# Designing a minibinder against a bacterial pentapeptide repeat-containing protein

The target is a bacterial pentapeptide repeat-containing protein.

Target sequence: MYGADLCGADLRGADLRDADLCGANLRGANLYGANLCGADLRDADLRDADLCGANLRGANLYGANLRGADLRGANLYGADLCGADLRGADLRDADLCGANLRGANLYGANL

Starting binder sequence: SSINEMIMNAANEAAIRLFMEAETLEEFEEKLAPLRKAAALVEDEATRKRIAKVFDKVERLFRGQDERDNQ

Co-folded model of the target and the binder:
Amino acid sequence: MYGADLCGADLRGADLRDADLCGANLRGANLYGANLCGADLRDADLRDADLCGANLRGANLYGANLRGADLRGANLYGADLCGADLRGADLRDADLCGANLRGANLYGANL
Amino acid sequence: SSINEMIMNAANEAAIRLFMEAETLEEFEEKLAPLRKAAALVEDEATRKRIAKVFDKVERLFRGQDERDNQ
């Protein structure tokens, strides 16, 4: 579902396992506690999204824009964040074990 | 307090800079060691523990990247 417009959507706790969200506009979306395990989020716009407590295990976030996203307590185990923009993202308590951060921009993030 | 926030922000920024800029695991570990020593001297226990978690996180990430680069 490339380029889906979900700006500001209320997706709290949604089951989005393996969803095709490539290029989706999720700017400001509420994904608190959502299950995005294995989701394809390549090039998605997640600026200022609330991903607190979200399950992003094994998600593909290659090139995603996560500027200002709230990722507190998110499970990013094994996620592909290669080339992602994480400037200003809040990653406190996030699980980044096994994540690929090659080429990601973390300046200004909170770890 | 304001001082503890400044210390935490400085430690966070140093960890990120080291992660982004170190070219080898040896360089990373060499530069992380003095940061850990300085952080251990922080008087506020909550701030000290949070800094340690940040340093542990970037170390895990860097080691994981280094392992993938050498496969």
């Amino acid at each position: 579902m490339y380029g889906a417009d979900l700006c500001g959507a209320d997706l709290r706790g949604a089951d989005l396992r393996d969803a095709d969200l490539c290029g989706a506009n999720l700017r400001g979306a509420n994904l608190y506690g959502a299950n995005l395990c294995g989701a394809d989020l390549r090039d998605a716009d997640l600026r200022d999204a609330d991903l607190c407590g979200a399950n992003l295990r094994g998600a593909n976030l290659y090139g995603a824009n996560l500027r200002g996203a709230d990722l507190r307590g998110a499970n990013l185990y094994g996620a592909d964040l290669c080339g992602a923009d994480l400037r200003g993202a809040d990653l406190r308590d996030a699980d980044l074990c096994g994540a690929n951060l090659r080429g990601a921009n973390l300046y200004g993030a909170n770890l | 307090s304001s001082i503890n926030e400044m210390i935490m922000n400085a430690a966070n920024e140093a960890a990120i800079r080291l992660f982004m800029e170190a070219e080898t695991l040896e360089e990373f570990e060499e530069k992380l060691a003095p940061l850990r020593k300085a952080a251990a001297l922080v008087e506020d226990e909550a701030t000290r523990k949070r800094i340690a978690k940040v340093f542990d996180k970037v170390e895990r990430l860097f080691r994981g990247q280094d392992e993938r680069d050498n496969q």

Every structure and binding outcome here comes from computation, and none has been measured.

## Contacts around the target's terminal leucine

Trial 1. In the starting binder, Asn12 hydrogen-bonds to the backbone of target Ala109 and Leu111, Lys57 bonds to that of Leu91 and Leu111, and Arg50 lies near the like-charged target Arg92. What do N12Y, R50F and K57E do together?

Prediction: A large loss, with no reliable bound structure. Glutamate cannot donate hydrogen bonds as lysine does, and tyrosine is much bulkier than asparagine, which may outweigh any relief of charge repulsion.

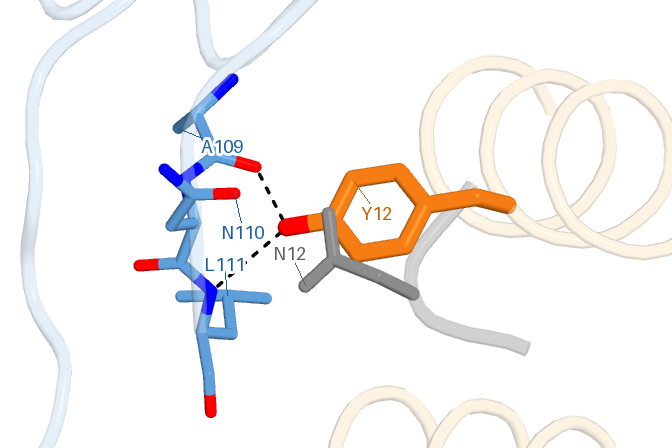
N12Y near target Ala109, Asn110 and Leu111, with the old side chain gray, the new one orange and target residues blue. Throughout, dashed lines are the polar contacts of just the one model drawn; the text goes by what most predictions agree on, which may be fewer bonds.

Trial 2. Binder Leu61 rests against target Leu96 and Leu101, Arg68 bonds to the backbone of target Ala99, and Asp69 forms a salt bridge with target Arg102. How do L61W, R68K and D69S fare?

Prediction: The modelled interaction gets weaker. Trp61 touches target Leu96 and Leu111, while Lys68 and Ser69 find no lasting partner. Losing those polar links is a plausible cause.

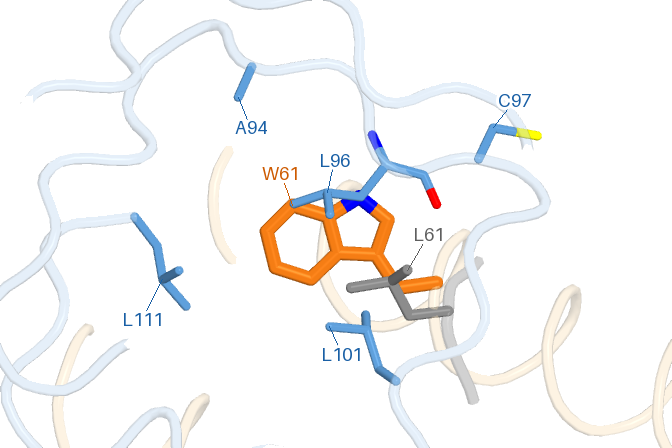
L61W beside target Leu96, Leu101 and Leu111.

Trial 3. Binder Met20 lies against target Leu106 and Tyr107, Val54 against Leu111, and Gln65 against Arg102. What follows from M20L, V54M and Q65N?

Prediction: The set is predicted to be strongly deleterious, and the binder's placement becomes uncertain. Each mutation preserves chemical character, so altered shape may be the problem, though no single position can be blamed.

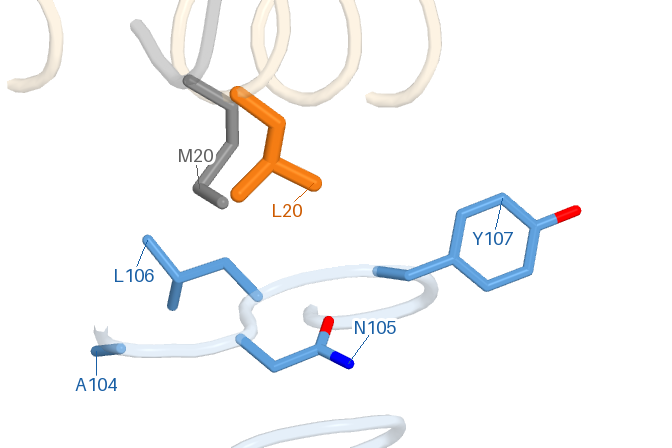
M20L beside target Asn105, Leu106 and Tyr107.

Trial 4. Binder Ile16 contacts target Leu106, Tyr107, Ala109 and Leu111, while Lys57 and Asp69 supply backbone bonds and the salt bridge. What is the effect of I16L, K57L and D69N?

Prediction: Another large loss, without a dependable model of the complex. Leucine lacks lysine's amino group and asparagine lacks aspartate's charge, so both polar attachments probably suffer. The starting design remains the current lead.

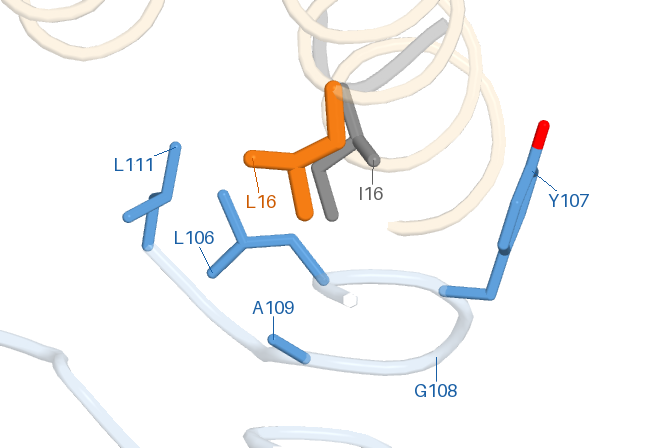
I16L near target Leu106, Tyr107, Ala109 and Leu111.

## The Tyr107 and Arg102 surfaces

Trial 5. Binder Ile16 sits on the target's hydrophobic patch around Leu106, Arg17 has no stable contact, and Gln65 leans on target Arg102. How does the design respond to I16V, R17I and Q65N?

Prediction: A gain, and this design becomes the current lead. Val16 keeps target Leu106, Tyr107 and Leu111, Ile17 grazes Tyr107, and Asn65 adds a hydrogen bond to the Arg102 backbone. Binder Arg68 also bonds to target Asn100. The smaller side chains may let the helices settle more closely, but the credit cannot be divided.

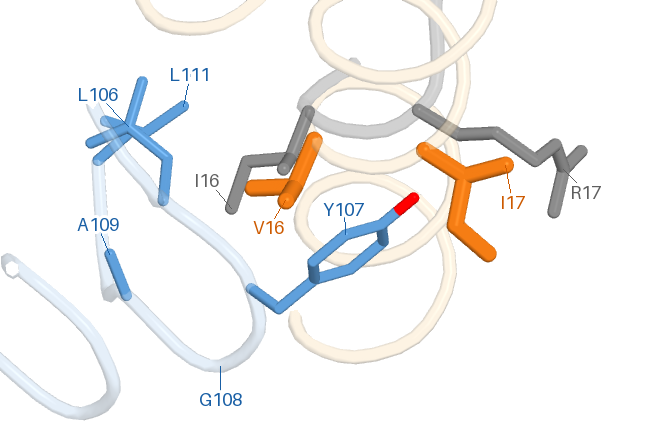
I16V and R17I beside target Leu106, Tyr107 and Leu111.

Trial 6. Binder Asn12 holds the backbone of target Ala109 and Leu111, Val58 has no regular partner, and Asp69 pairs with target Arg102. What comes of N12R, V58A and D69T?

Prediction: The modelled interaction gets much weaker. Arg12 gives up the backbone bonds and lies against target Arg92, where the positive charges should repel. Ala58 only brushes target Leu111, and both Thr69 and Asn65 are out of touch with Arg102. The binder seems to be loosened at both ends of the site.

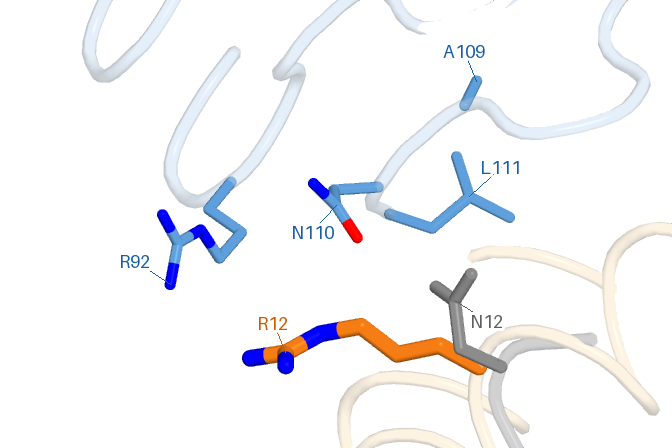
N12R with target Arg92, Ala109, Asn110 and Leu111.

Trial 7. Binder Val16 meets target Leu106, Tyr107 and Leu111, Lys57 bonds to the Leu91 and Leu111 backbone, and Arg60 has no persistent contact. Where do V16L, K57Y and R60Y lead?

Prediction: To a large predicted loss. Leu16 exchanges target Tyr107 for Ala109, Tyr57 bonds to the Leu96 backbone instead, and Tyr60 touches Cys97. Binder Asn65 and Arg68 lose hydrogen bonds to target Arg102 and Asn100. The new contacts apparently fail to replace lysine's link between separate target repeats.

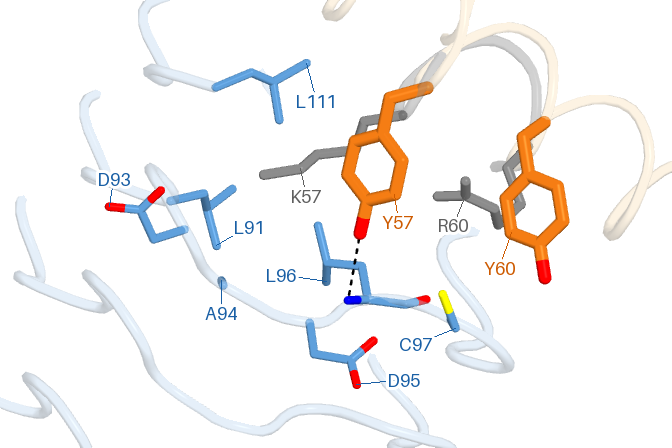
K57Y and R60Y near target Leu91, Leu96, Cys97 and Leu111.

Trial 8. Binder Met20 covers target Asn105, Leu106 and Tyr107, Arg68 bonds to Ala99 and Asn100, and Asp69 pairs with Arg102. What happens with M20E, R68M and D69E?

Prediction: These mutations are predicted to be highly deleterious. Glu20 keeps its neighbours and even bonds to the target Leu106 backbone, but puts a charge on a largely hydrophobic surface. Met68 touches target Asn100 without hydrogen bonding. Glu69 reaches Arg102 yet forms no salt bridge, suggesting that length matters as well as charge.

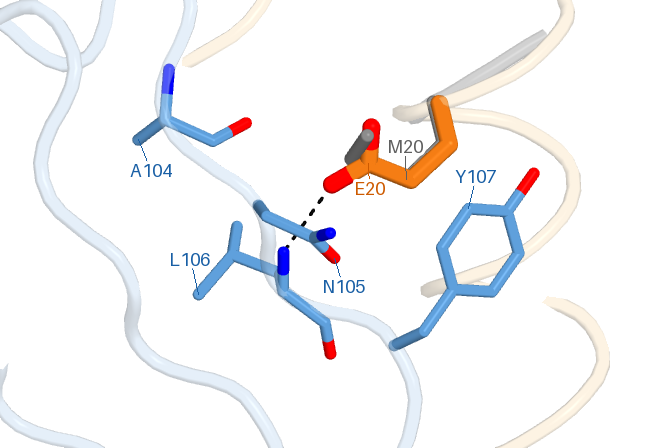
M20E beside target Asn105, Leu106 and Tyr107.

Trial 9. Binder Val16 nestles among target Leu106, Tyr107 and Leu111, Glu21 hydrogen-bonds to Tyr107, and Arg60 is unengaged. What do V16Q, E21K and R60F bring?

Prediction: A large loss, and no trustworthy binding arrangement emerges. Glutamine brings a polar group to a nonpolar patch, and lysine cannot accept a hydrogen bond from tyrosine as glutamate can. Either could contribute.

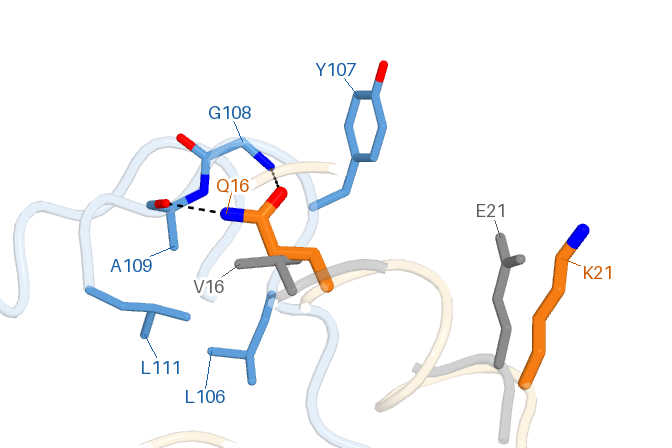
V16Q and E21K near target Leu106, Tyr107 and Leu111.

Trial 10. Binder Asn12 bonds to the backbone at the target's chain end, Glu21 bonds to target Tyr107, and Val54 touches target Leu111. How do N12L, E21D and V54F compare with the current lead?

Prediction: The modelled interaction is far weaker, with the binder's position unresolved. Leucine's side chain cannot hydrogen-bond, aspartate may fall short of Tyr107, and phenylalanine may crowd Leu111.

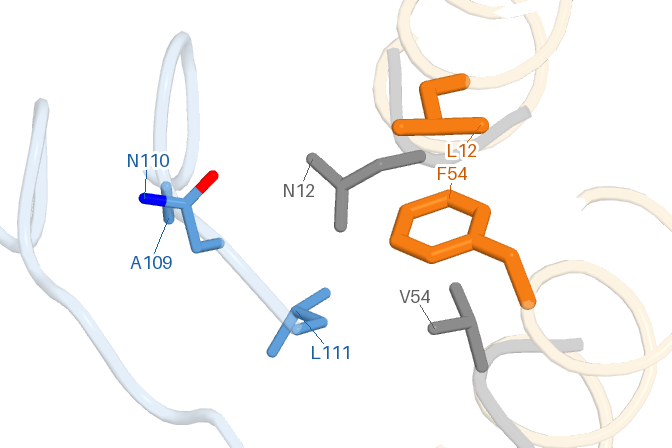
N12L and V54F around target Ala109, Asn110 and Leu111.

## The third helix and the target's Leu96 to Arg102 stretch

Trial 11. Binder Leu61 contacts target Leu96 and Leu101, Gly64 makes no steady contact, and Asn65 bonds to the target Arg102 backbone. What results from L61S, G64E and N65Q?

Prediction: The combination is predicted to be beneficial and is carried forward as the current lead. Ser61 only skims the leucines and the restored Gln65 rests on Arg102 without the bond, but Glu64 hydrogen-bonds to the target Gly98 backbone. Binder Arg60 now meets target Cys97 and Phe19 meets Leu101, while Arg68 loses its bond to Asn100. Glutamate also suits a helix better than glycine does, which may help.

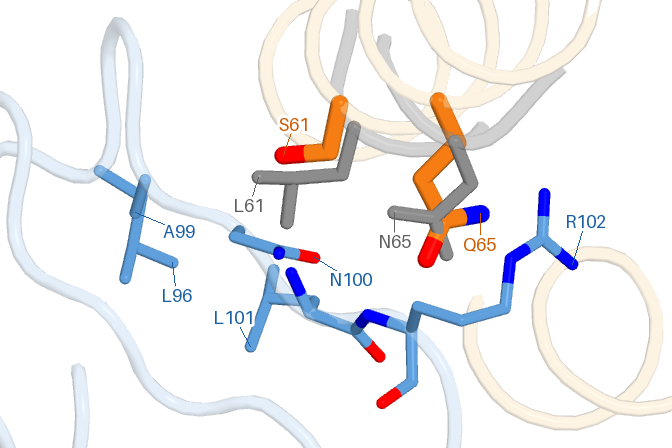
N65Q and L61S near target Leu96, Leu101 and Arg102.

Trial 12. Binder Phe55 and Glu59 have no stable target contacts, and Glu64 bonds to the target Gly98 backbone. What is the outcome of F55Y, E59Q and E64G?

Prediction: A large loss. None of the new residues engages the target, and binder Arg60 leaves Cys97 while Gln65 shifts from Arg102 to Leu101. This supports a role for Glu64, although the accompanying mutations could disturb the binder's own fold.

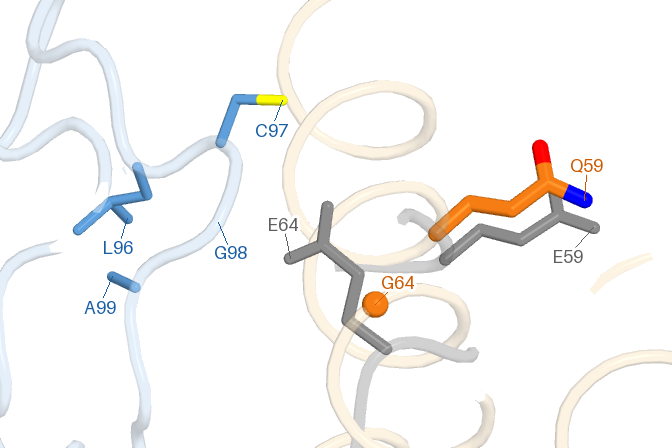
E64G and E59Q with target Cys97, Gly98 and Ala99.

Trial 13. Binder Phe19 spans target Leu101 and Leu106, Arg60 touches Cys97, and Asp69 pairs with Arg102. What do F19T, R60P and D69Y do?

Prediction: The modelled interaction weakens greatly. Thr19 reaches only Leu106, Pro60 loses contact, and Tyr69 just grazes target Asn100. Binder Glu21 also loses its bond to target Tyr107, and Lys57 its bond to Ala94. Proline may distort the helix, compounding the lost ring and salt bridge.

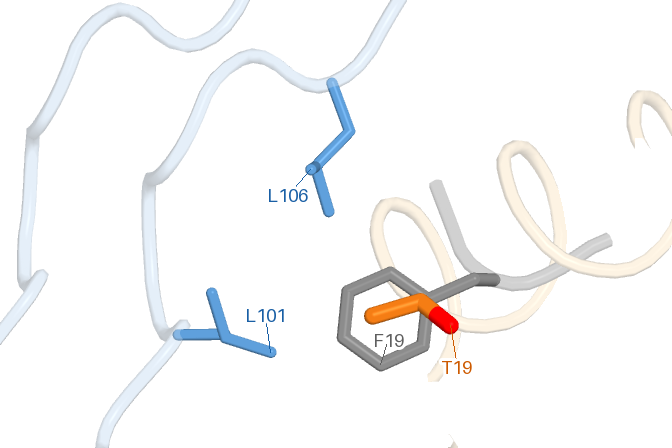
F19T beside target Leu101 and Leu106.

Trial 14. Binder Gln65 and Asp69 engage target Arg102, and Arg68 bonds to the backbone of target Gly98 and Ala99. How do Q65W, R68F and D69A fare?

Prediction: They are predicted to be strongly deleterious. Trp65 still lies against Arg102, but Phe68 hardly reaches it and Ala69 has no partner. Aromatic bulk appears a poor substitute for hydrogen bonds and charge pairing on this polar surface.

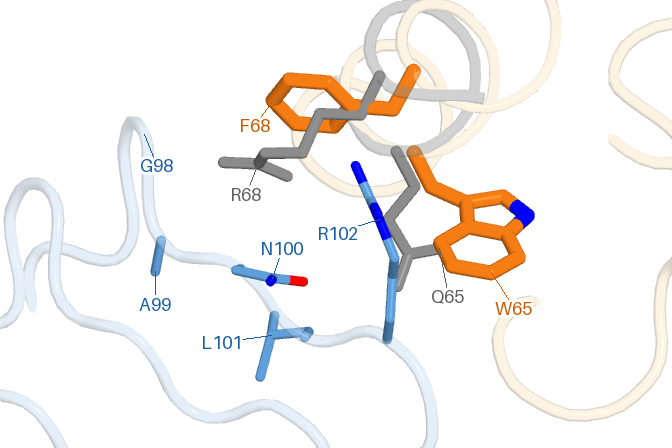
R68F and Q65W near target Gly98, Ala99, Asn100 and Arg102.

## The interface core and its surroundings

Trial 15. Binder Phe19 covers target Leu101 and Leu106, Lys57 bonds to the backbone of Leu91, Ala94 and Leu111, and Asp69 pairs with Arg102. What follows from F19G, K57Y and D69E?

Prediction: A large loss, leaving no credible bound model. Glycine removes the hydrophobic cover, and the other mutations probably disrupt polar links, as they appeared to in trials 7 and 8.

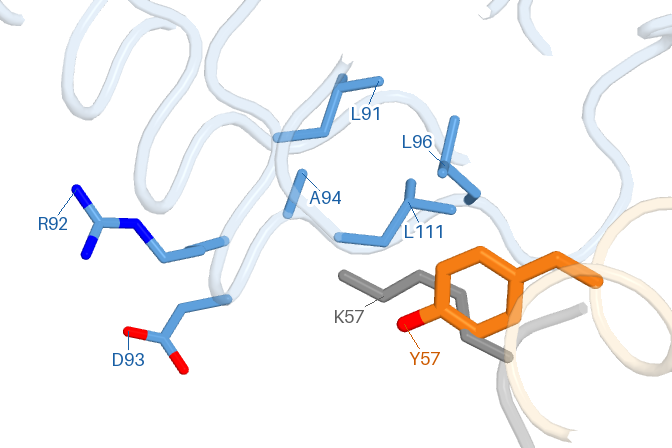
K57Y near target Leu91, Ala94, Leu96 and Leu111.

Trial 16. Binder Ser1 at the chain's start, Met8 in the first helix and Pro34 in the second all lack steady target contacts. What is the effect of S1P, M8A and P34E?

Prediction: A gain, making this the current lead. The new residues do not engage the target either, so contacts do not explain the result. Removing a proline from a helix might steady the fold.

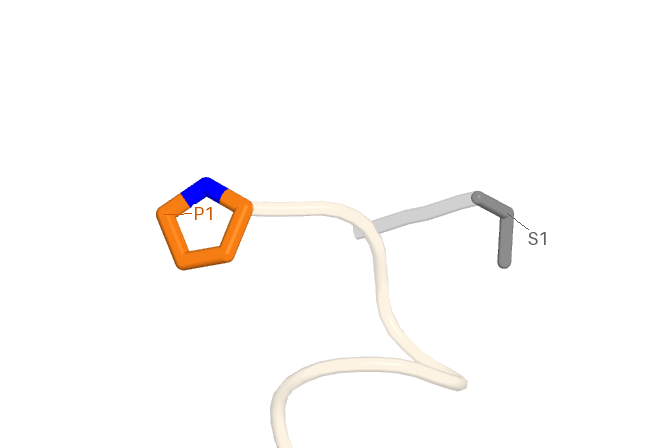
S1P, with the old binder laid onto the new pose and no target residue near enough to draw.

## What the target wants from a binder

The best design comes from trial 16. It is predicted to be far better than the start, with a confidently modelled interface, and carries S1P, M8A, I16V, R17I, P34E, L61S and G64E.

Final binder sequence: PSINEMIANAANEAAVILFMEAETLEEFEEKLAELRKAAALVEDEATRKRIAKVFDKVERSFREQDERDNQ

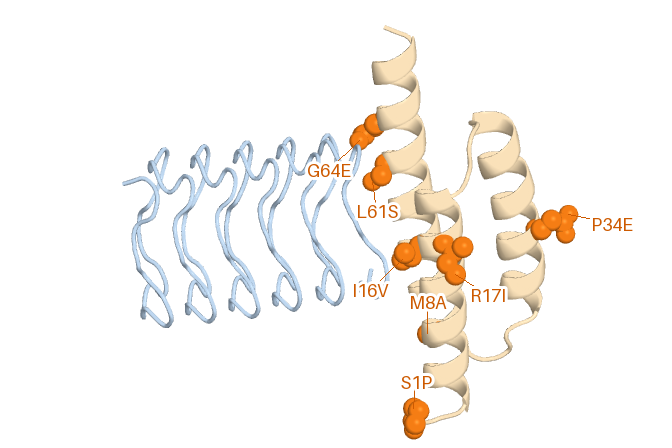
The whole final complex, with the target pale blue, the binder pale orange and side chains that differ from the start as orange spheres.

Every trial combined mutations, so preferences at single positions are inferences. The predictions favor well-fitted hydrophobic cover for target Leu101, Leu106, Tyr107 and Leu111: a compact Val16, an aromatic Phe19, a flexible Met20 and a small Val54 on the binder. Binder position 61 can be as small as serine.

Around that patch, they favor polar side chains that reach the target's backbone: Asn12 to Ala109 and Leu111, Lys57 to Leu91, Ala94 and Leu111, Glu64 to Gly98, and Arg68 to Ala99. Binder Glu21 bonds to target Tyr107 and Asp69 pairs with target Arg102, where binder position 65 accepts glutamine or asparagine.

Every trial that replaced binder Asn12, Lys57, Arg68 or Asp69 gave a predicted loss. The predictions argue against trading these polar groups for bulk, placing polar side chains on the hydrophobic patch, adding positive charge near target Arg92, or putting proline or glycine into the binding helices.